# Tuning a minibinder against a LIC12192 family protein

The target was a sporadic carbohydrate cluster protein of the LIC12192 family, from Alphaproteobacteria.

Target sequence: MAYRGYIASRPVMGERTPQHVQNLVVRDYARRRGLTFALSATEYAMPGCYMILEQVLDEMPRLDGIICFSLFMLPHDVSRRAETWRRVRAAGGSLHFAVEGLAVQCDQEFDRVEDIWTARTVMKESEWQPSTVR

Starting minibinder sequence: MIEEYKREIDENFAEAKKHKGKRRRKYLLELIRIYRAIRKAYRETGDPEEKEELKELLIDFREEMLELVYNN

Every structure and every effect on binding described here is a computational prediction, not a measurement.

## The helix face along the target's Val122 and Ser126

In the Arg39His variant, the binder's predicted hold on the target was about the same as at the start. Arg39, on the binder's second helix, had rested against the target's Ser126. Histidine kept that contact and added a hydrogen bond to the serine's backbone, while the binder's Arg62 picked up a contact with the target's Trp128. These additions brought no clear benefit, so the starting design remained the parent sequence, the best so far and the base for the next step.

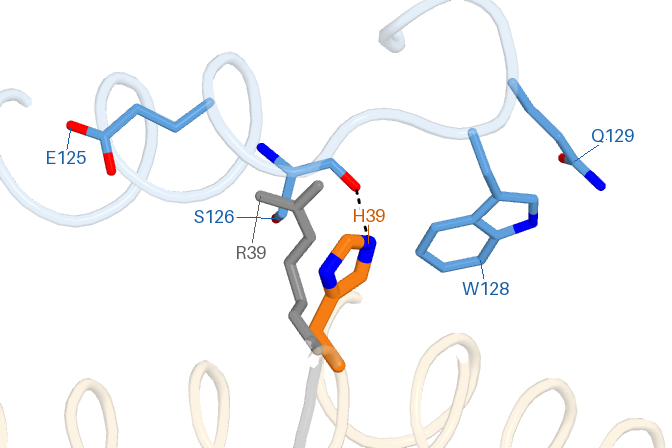
Arg39His near the target's Glu125, Ser126 and Trp128, with the old side chain in gray, the new one in orange and target residues in blue. These views use one predicted model apiece and draw its polar contacts as dashes; only those that persist from model to model count as bonds in the text.

Relative to the parent sequence, Ile32Tyr made the predicted interaction far weaker. Ile32, on the same helix, had made a nonpolar contact with the target's Val122. With tyrosine, the binder could not be placed reliably, perhaps because a large ring with a polar tip did not fit where a compact side chain had sat.

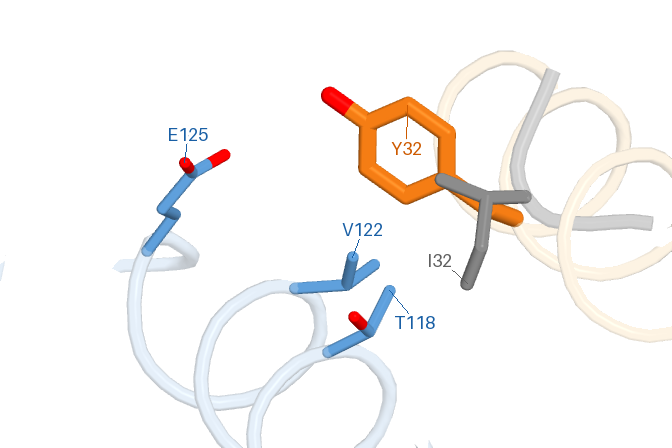
Ile32Tyr with the target's Thr118, Val122 and Glu125.

## Around the target's Asp111 and Arg112

In the Tyr70Arg variant, the modelled interaction was greatly weakened. Tyr70, on the binder's third helix, had lain against the target's Ile116, with a hydrogen bond to Arg120 and a backbone hydrogen bond to Arg112. The variant gave no trustworthy complex. Trading an aromatic ring for a positive charge near these target arginines plausibly cost packing and introduced repulsion.

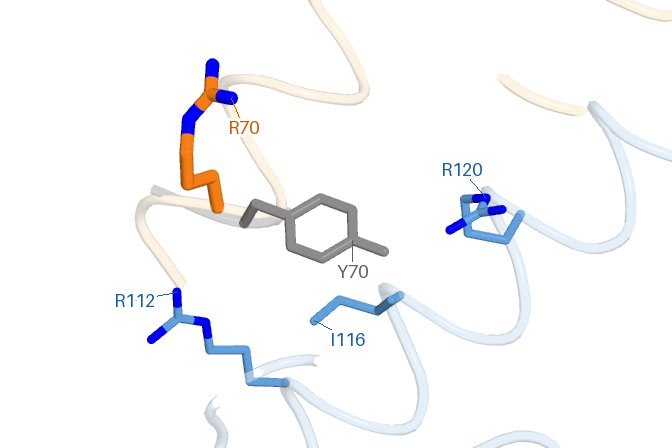
Tyr70Arg laid onto the parent's pose, with the target's Arg112, Ile116 and Arg120.

With Lys22Asn, the binder was predicted to rank below the parent sequence. Lys22, on the binder's second helix, had only grazed the target's Asp111, yet the binding arrangement became uncertain without it. So faint a contact explains little, although lysine may have supplied a longer-range attraction that neutral asparagine could not.

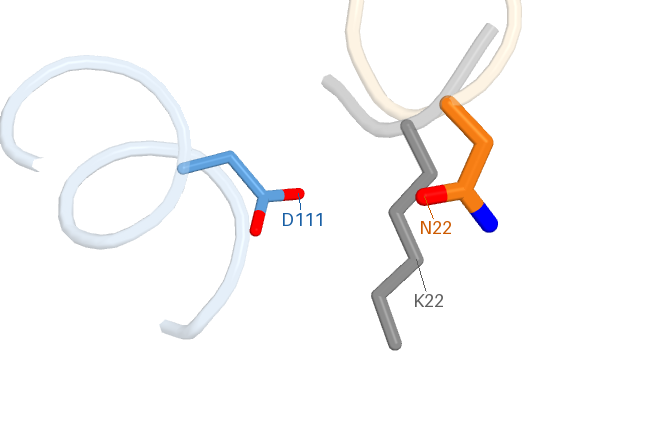
Lys22Asn with the target's Asp111.

## The target's Met123 and the Trp128 loop

In the Arg62Glu variant, the binder's computed hold on the target was far stronger. Arg62, on the third helix, had touched the target's Met123 and hydrogen-bonded to its backbone. Glutamate stayed against Met123, but also packed with the target's Trp128 and formed a hydrogen bond to it.

The effect spread across the binder: Tyr35 gained a hydrogen bond to the same tryptophan, and Arg39 and Tyr42 settled against it. A carboxylate can accept a hydrogen bond from tryptophan's ring NH, which an arginine side chain cannot, so glutamate may have helped seat the target's loop against both helices. This variant became the parent sequence.

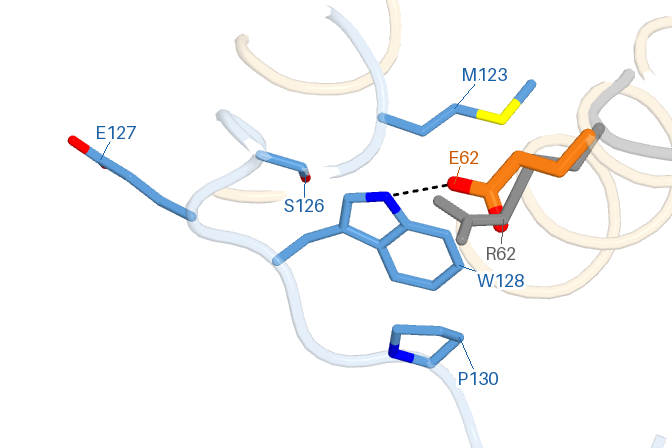
Arg62Glu with the target's Met123, Ser126, Glu127, Trp128 and Pro130.

Relative to that new parent, Tyr42Asp made the predicted interaction neither clearly stronger nor weaker. The second-helix tyrosine had leaned on the target's Trp128, whereas aspartate found no lasting partner. The binder's Tyr35 and Arg39 also lost their contacts with that tryptophan, and Arg39 lost a hydrogen bond to the backbone of the target's Val122. These contacts appeared dispensable here, but the change offered no gain and was not kept.

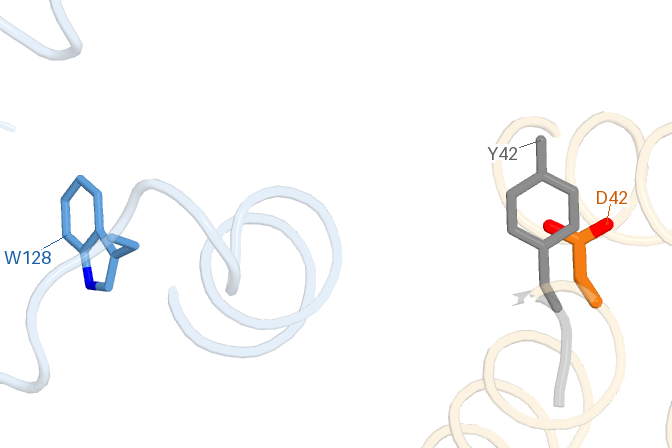
Tyr42Asp with the target's Trp128.

In the Met65Phe variant, the modelled interaction was weakened. Both side chains reached from the third helix to the target's Ala119 and Met123, so the contacts alone did not explain the difference. Flexible methionine may have followed the shape of this nonpolar patch better than a rigid ring could.

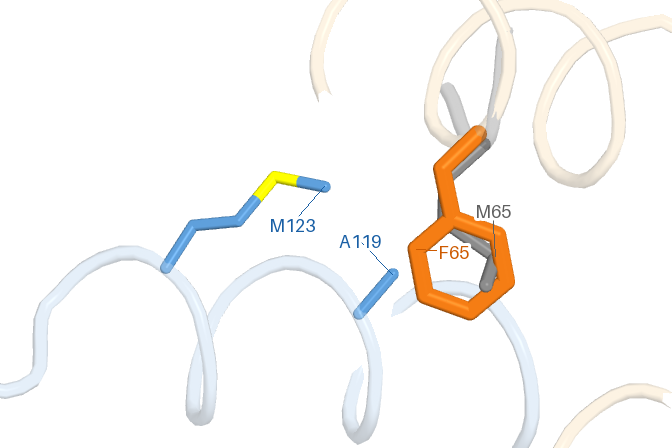
Met65Phe with the target's Ala119 and Met123.

With Glu62Asp, the design was expected to rank far below the parent sequence as a binder. Glutamate had touched the target's Met123 and Trp128 and hydrogen-bonded to the latter, but aspartate left no dependable picture of the complex. The two side chains carry the same charge and differ by one methylene group, which suggests that reach mattered at this position.

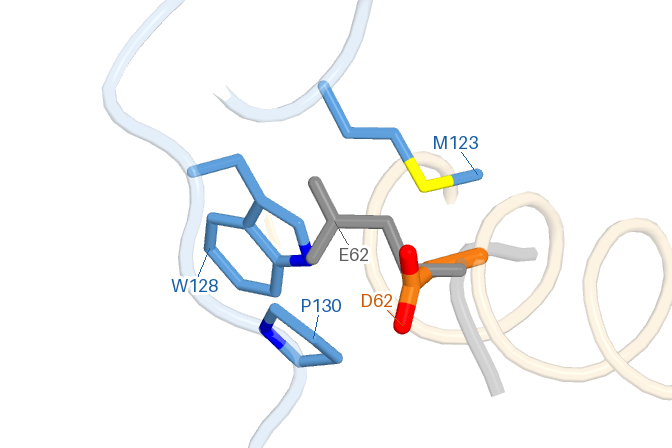
Glu62Asp with the target's Met123, Trp128 and Pro130.

## Along the binder's second helix

In the Arg25Met variant, the binder's predicted hold was far weaker. Arg25 had formed a salt bridge with the target's Asp115. Methionine is also long and flexible, but it has no charge, and the variant could not be positioned with confidence. The missing charge pair was a likely cause.

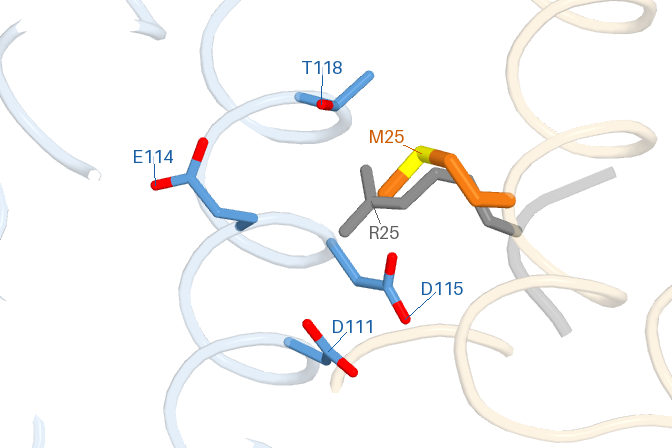
Arg25Met with the target's Asp111, Glu114, Asp115 and Thr118.

Compared with the parent sequence, Arg39Tyr made the computed interaction far weaker. Like arginine, tyrosine lay against the target's Ser126 and Trp128, but its hydrogen bond went to the backbone of Ser126 instead of Val122. The binder's Tyr35 also lost its hydrogen bond to the tryptophan. Similar losses had been tolerated with Tyr42Asp, so they did not readily account for the drop. The bulky ring may have fitted poorly beside the loop, where the smaller histidine had been accepted, though in an earlier parent.

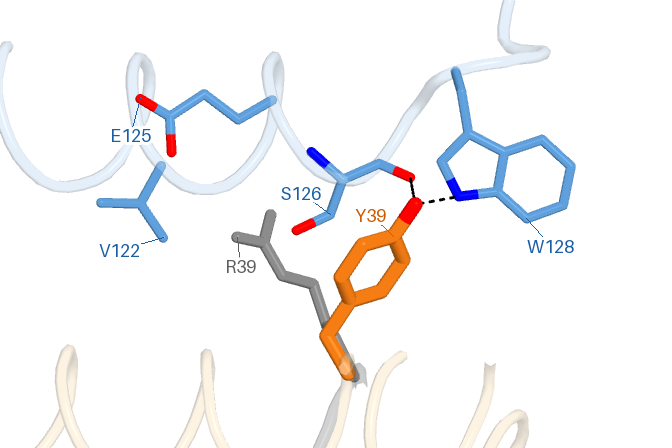
Arg39Tyr with the target's Val122, Glu125, Ser126 and Trp128.

In the Leu28Ile variant, the predicted interaction was strengthened. Leucine and isoleucine both sat against the target's Asp115, and no new contact explained the gain. Isoleucine branches closer to the backbone, which may have given the same nonpolar bulk a better fit. The change joined Arg62Glu in the parent sequence.

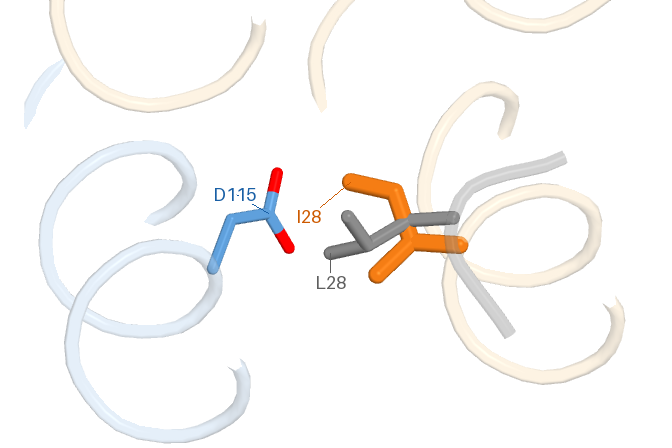
Leu28Ile with the target's Asp115.

With Arg25Tyr, the binder was predicted to rank below this updated parent. Arginine had made salt bridges to the target's Asp111 and Asp115, along with a hydrogen bond to the Asp111 backbone. Tyrosine merely brushed the target's Asp115 and Thr118, and the binder's Lys20 lost contact with the target's Gln108. As with methionine, a neutral side chain seemed a poor substitute opposite this acidic patch.

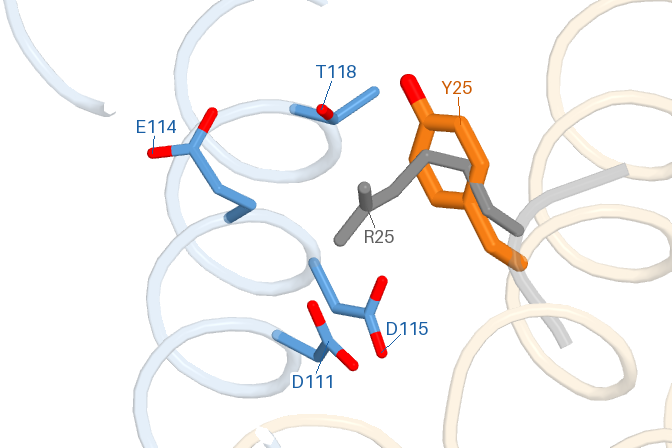
Arg25Tyr with the target's Asp111, Glu114, Asp115 and Thr118.

## The binder's third helix and tail

In the Met65Glu variant, the binder's modelled grip was far weaker. Methionine had covered the target's Ala119 and Met123, while glutamate produced no reliable bound arrangement. Burying a carboxylate against nonpolar residues strips away its water without providing a partner, which could explain why this change fared so poorly.

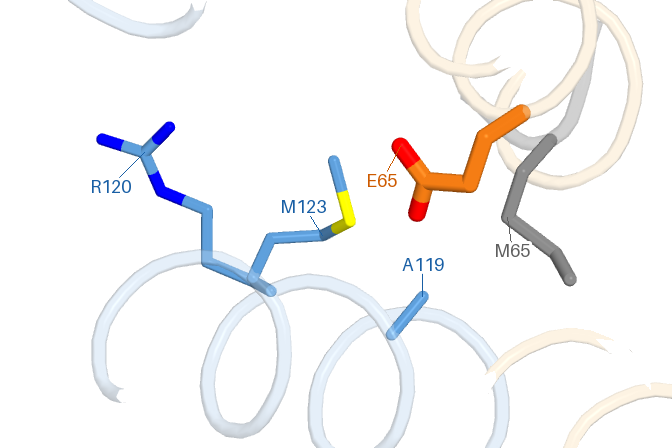
Met65Glu with the target's Ala119, Arg120 and Met123.

Relative to the parent sequence, Glu62Phe made the predicted interaction far weaker. In this parent, glutamate touched the target's Met123 and Trp128 and hydrogen-bonded to Trp128 and Gln129. Phenylalanine's side chain cannot form those bonds, and the binder's placement became uncertain. Together with the arginine and aspartate results, this pointed to a need for a hydrogen-bond acceptor of suitable length.

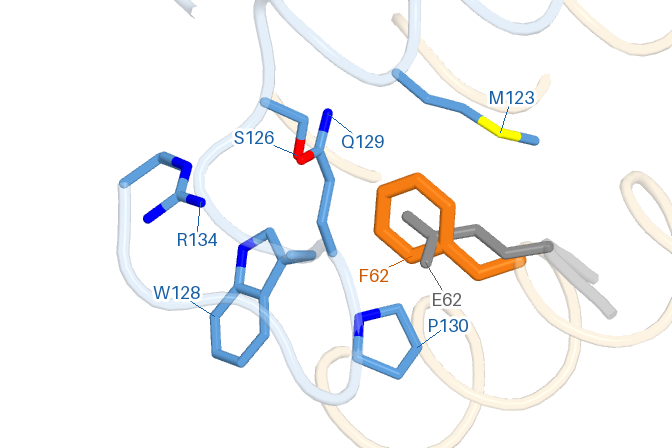
Glu62Phe with the target's Met123, Ser126, Trp128 and Gln129.

In the Glu67Asp variant, the computed interaction was strengthened. Neither side chain at this third-helix position kept up any contact with the target. Elsewhere, the binder's Lys22 gained a backbone hydrogen bond to the target's Asp111, while the binder's Lys20 and Arg24 came close to the target's Arg112, a normally unfavorable meeting of positive charges. The benefit was presumably indirect, and these mixed shifts did not explain it. The change was carried into the parent sequence.

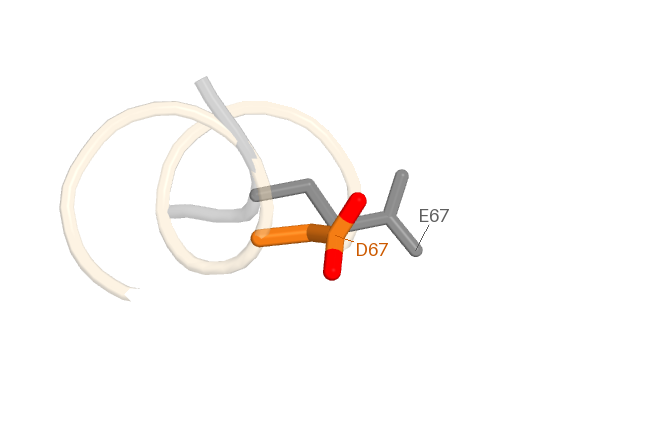
Glu67Asp on the binder, with no target residue near enough to be drawn.

With Asn72His, the binder was expected to rank alongside the new parent. The asparagine at the binder's tail had formed a backbone hydrogen bond to the target's Arg112, which histidine hardly reached. The bond between the binder's Lys22 and the target's Asp111 also disappeared, suggesting that neither link was essential. Asparagine was retained.

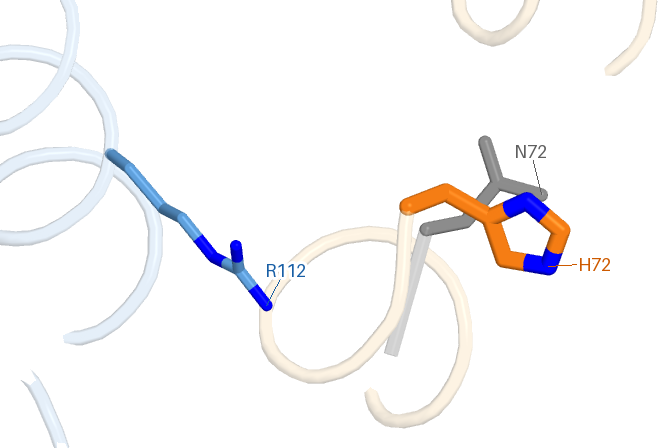
Asn72His with the target's Arg112.

## Packing against the target's Asp115 and Val122

In the Ile28Thr variant, the binder's predicted hold was weaker. Threonine replaced isoleucine's packing against the target's Asp115 with a hydrogen bond. On the binder, Tyr70 gained a backbone hydrogen bond to the target's Arg112, Lys20 and Arg24 moved away from that arginine, and Arg25 lost its bond to the backbone of the target's Asp111. A new hydrogen bond must repay the cost of displacing water, and here it may have been worth less than the nonpolar bulk given up.

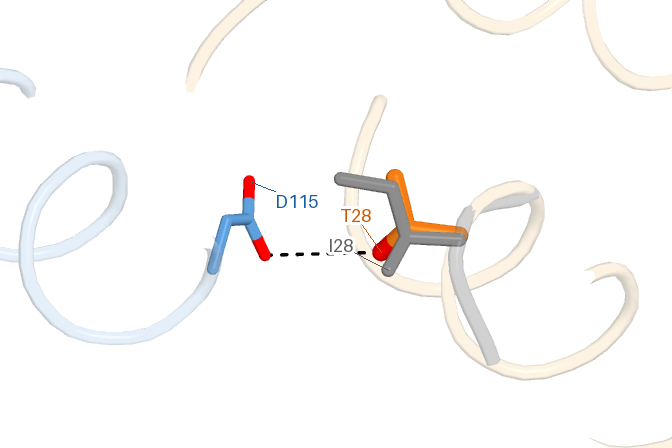
Ile28Thr with the target's Asp115.

Against the parent sequence, Tyr35Lys made the modelled interaction far weaker. The second-helix tyrosine had rested on the target's Val122, and with lysine no convincing complex emerged. A slender, charged side chain probably could not replace a broad ring over that nonpolar surface.

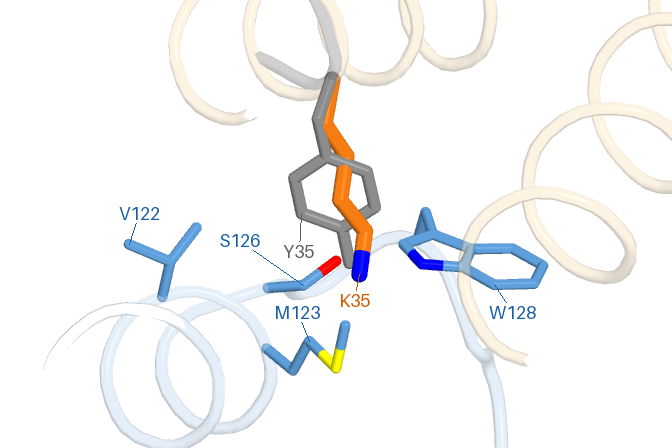
Tyr35Lys laid onto the parent's pose, with the target's Val122, Met123, Ser126 and Trp128.

## The interface as a whole

The best design in the series was Leu28Ile + Arg62Glu + Glu67Asp. It was predicted to bind far better than the start, and its interface was modelled with confidence.

Final sequence: MIEEYKREIDENFAEAKKHKGKRRRKYILELIRIYRAIRKAYRETGDPEEKEELKELLIDFEEEMLDLVYNN

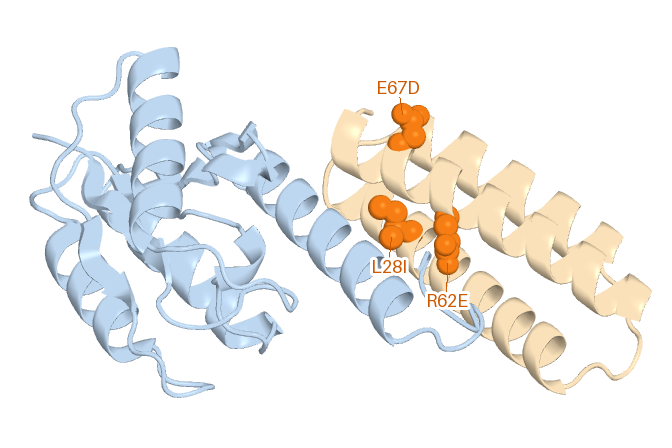
The whole final complex, with the target in pale blue, the binder in pale orange and the side chains of Leu28Ile + Arg62Glu + Glu67Asp as orange spheres.

The predictions favored a binder that covered the target's helix from Asp115 to Met123 with nonpolar and aromatic side chains. From the binder's second helix, Ile28 met the target's Asp115, while Ile32 and Tyr35 covered its Val122. From the third, Met65 lay on the target's Ala119 and Met123, and Tyr70 met its Ile116 and Arg120. The binder's Leu66 and Val69 completed this surface but were never varied.

On either side, the predictions favored specific polar partners: arginine at binder position 25 for the target's Asp111 and Asp115, and glutamate at position 62, long enough to hydrogen-bond with the target's Trp128. Aspartate was preferred at binder position 67 for reasons that remained unclear, while positions 42 and 72 each tolerated the one substitute tried.

The changes to avoid, by these predictions, were new charges at binder positions 35, 65 and 70, large rings at 32, 39 and 65, a small polar residue at 28, loss of the positive charge at 22 or 25, and a shorter, aromatic or positive side chain in place of Glu62.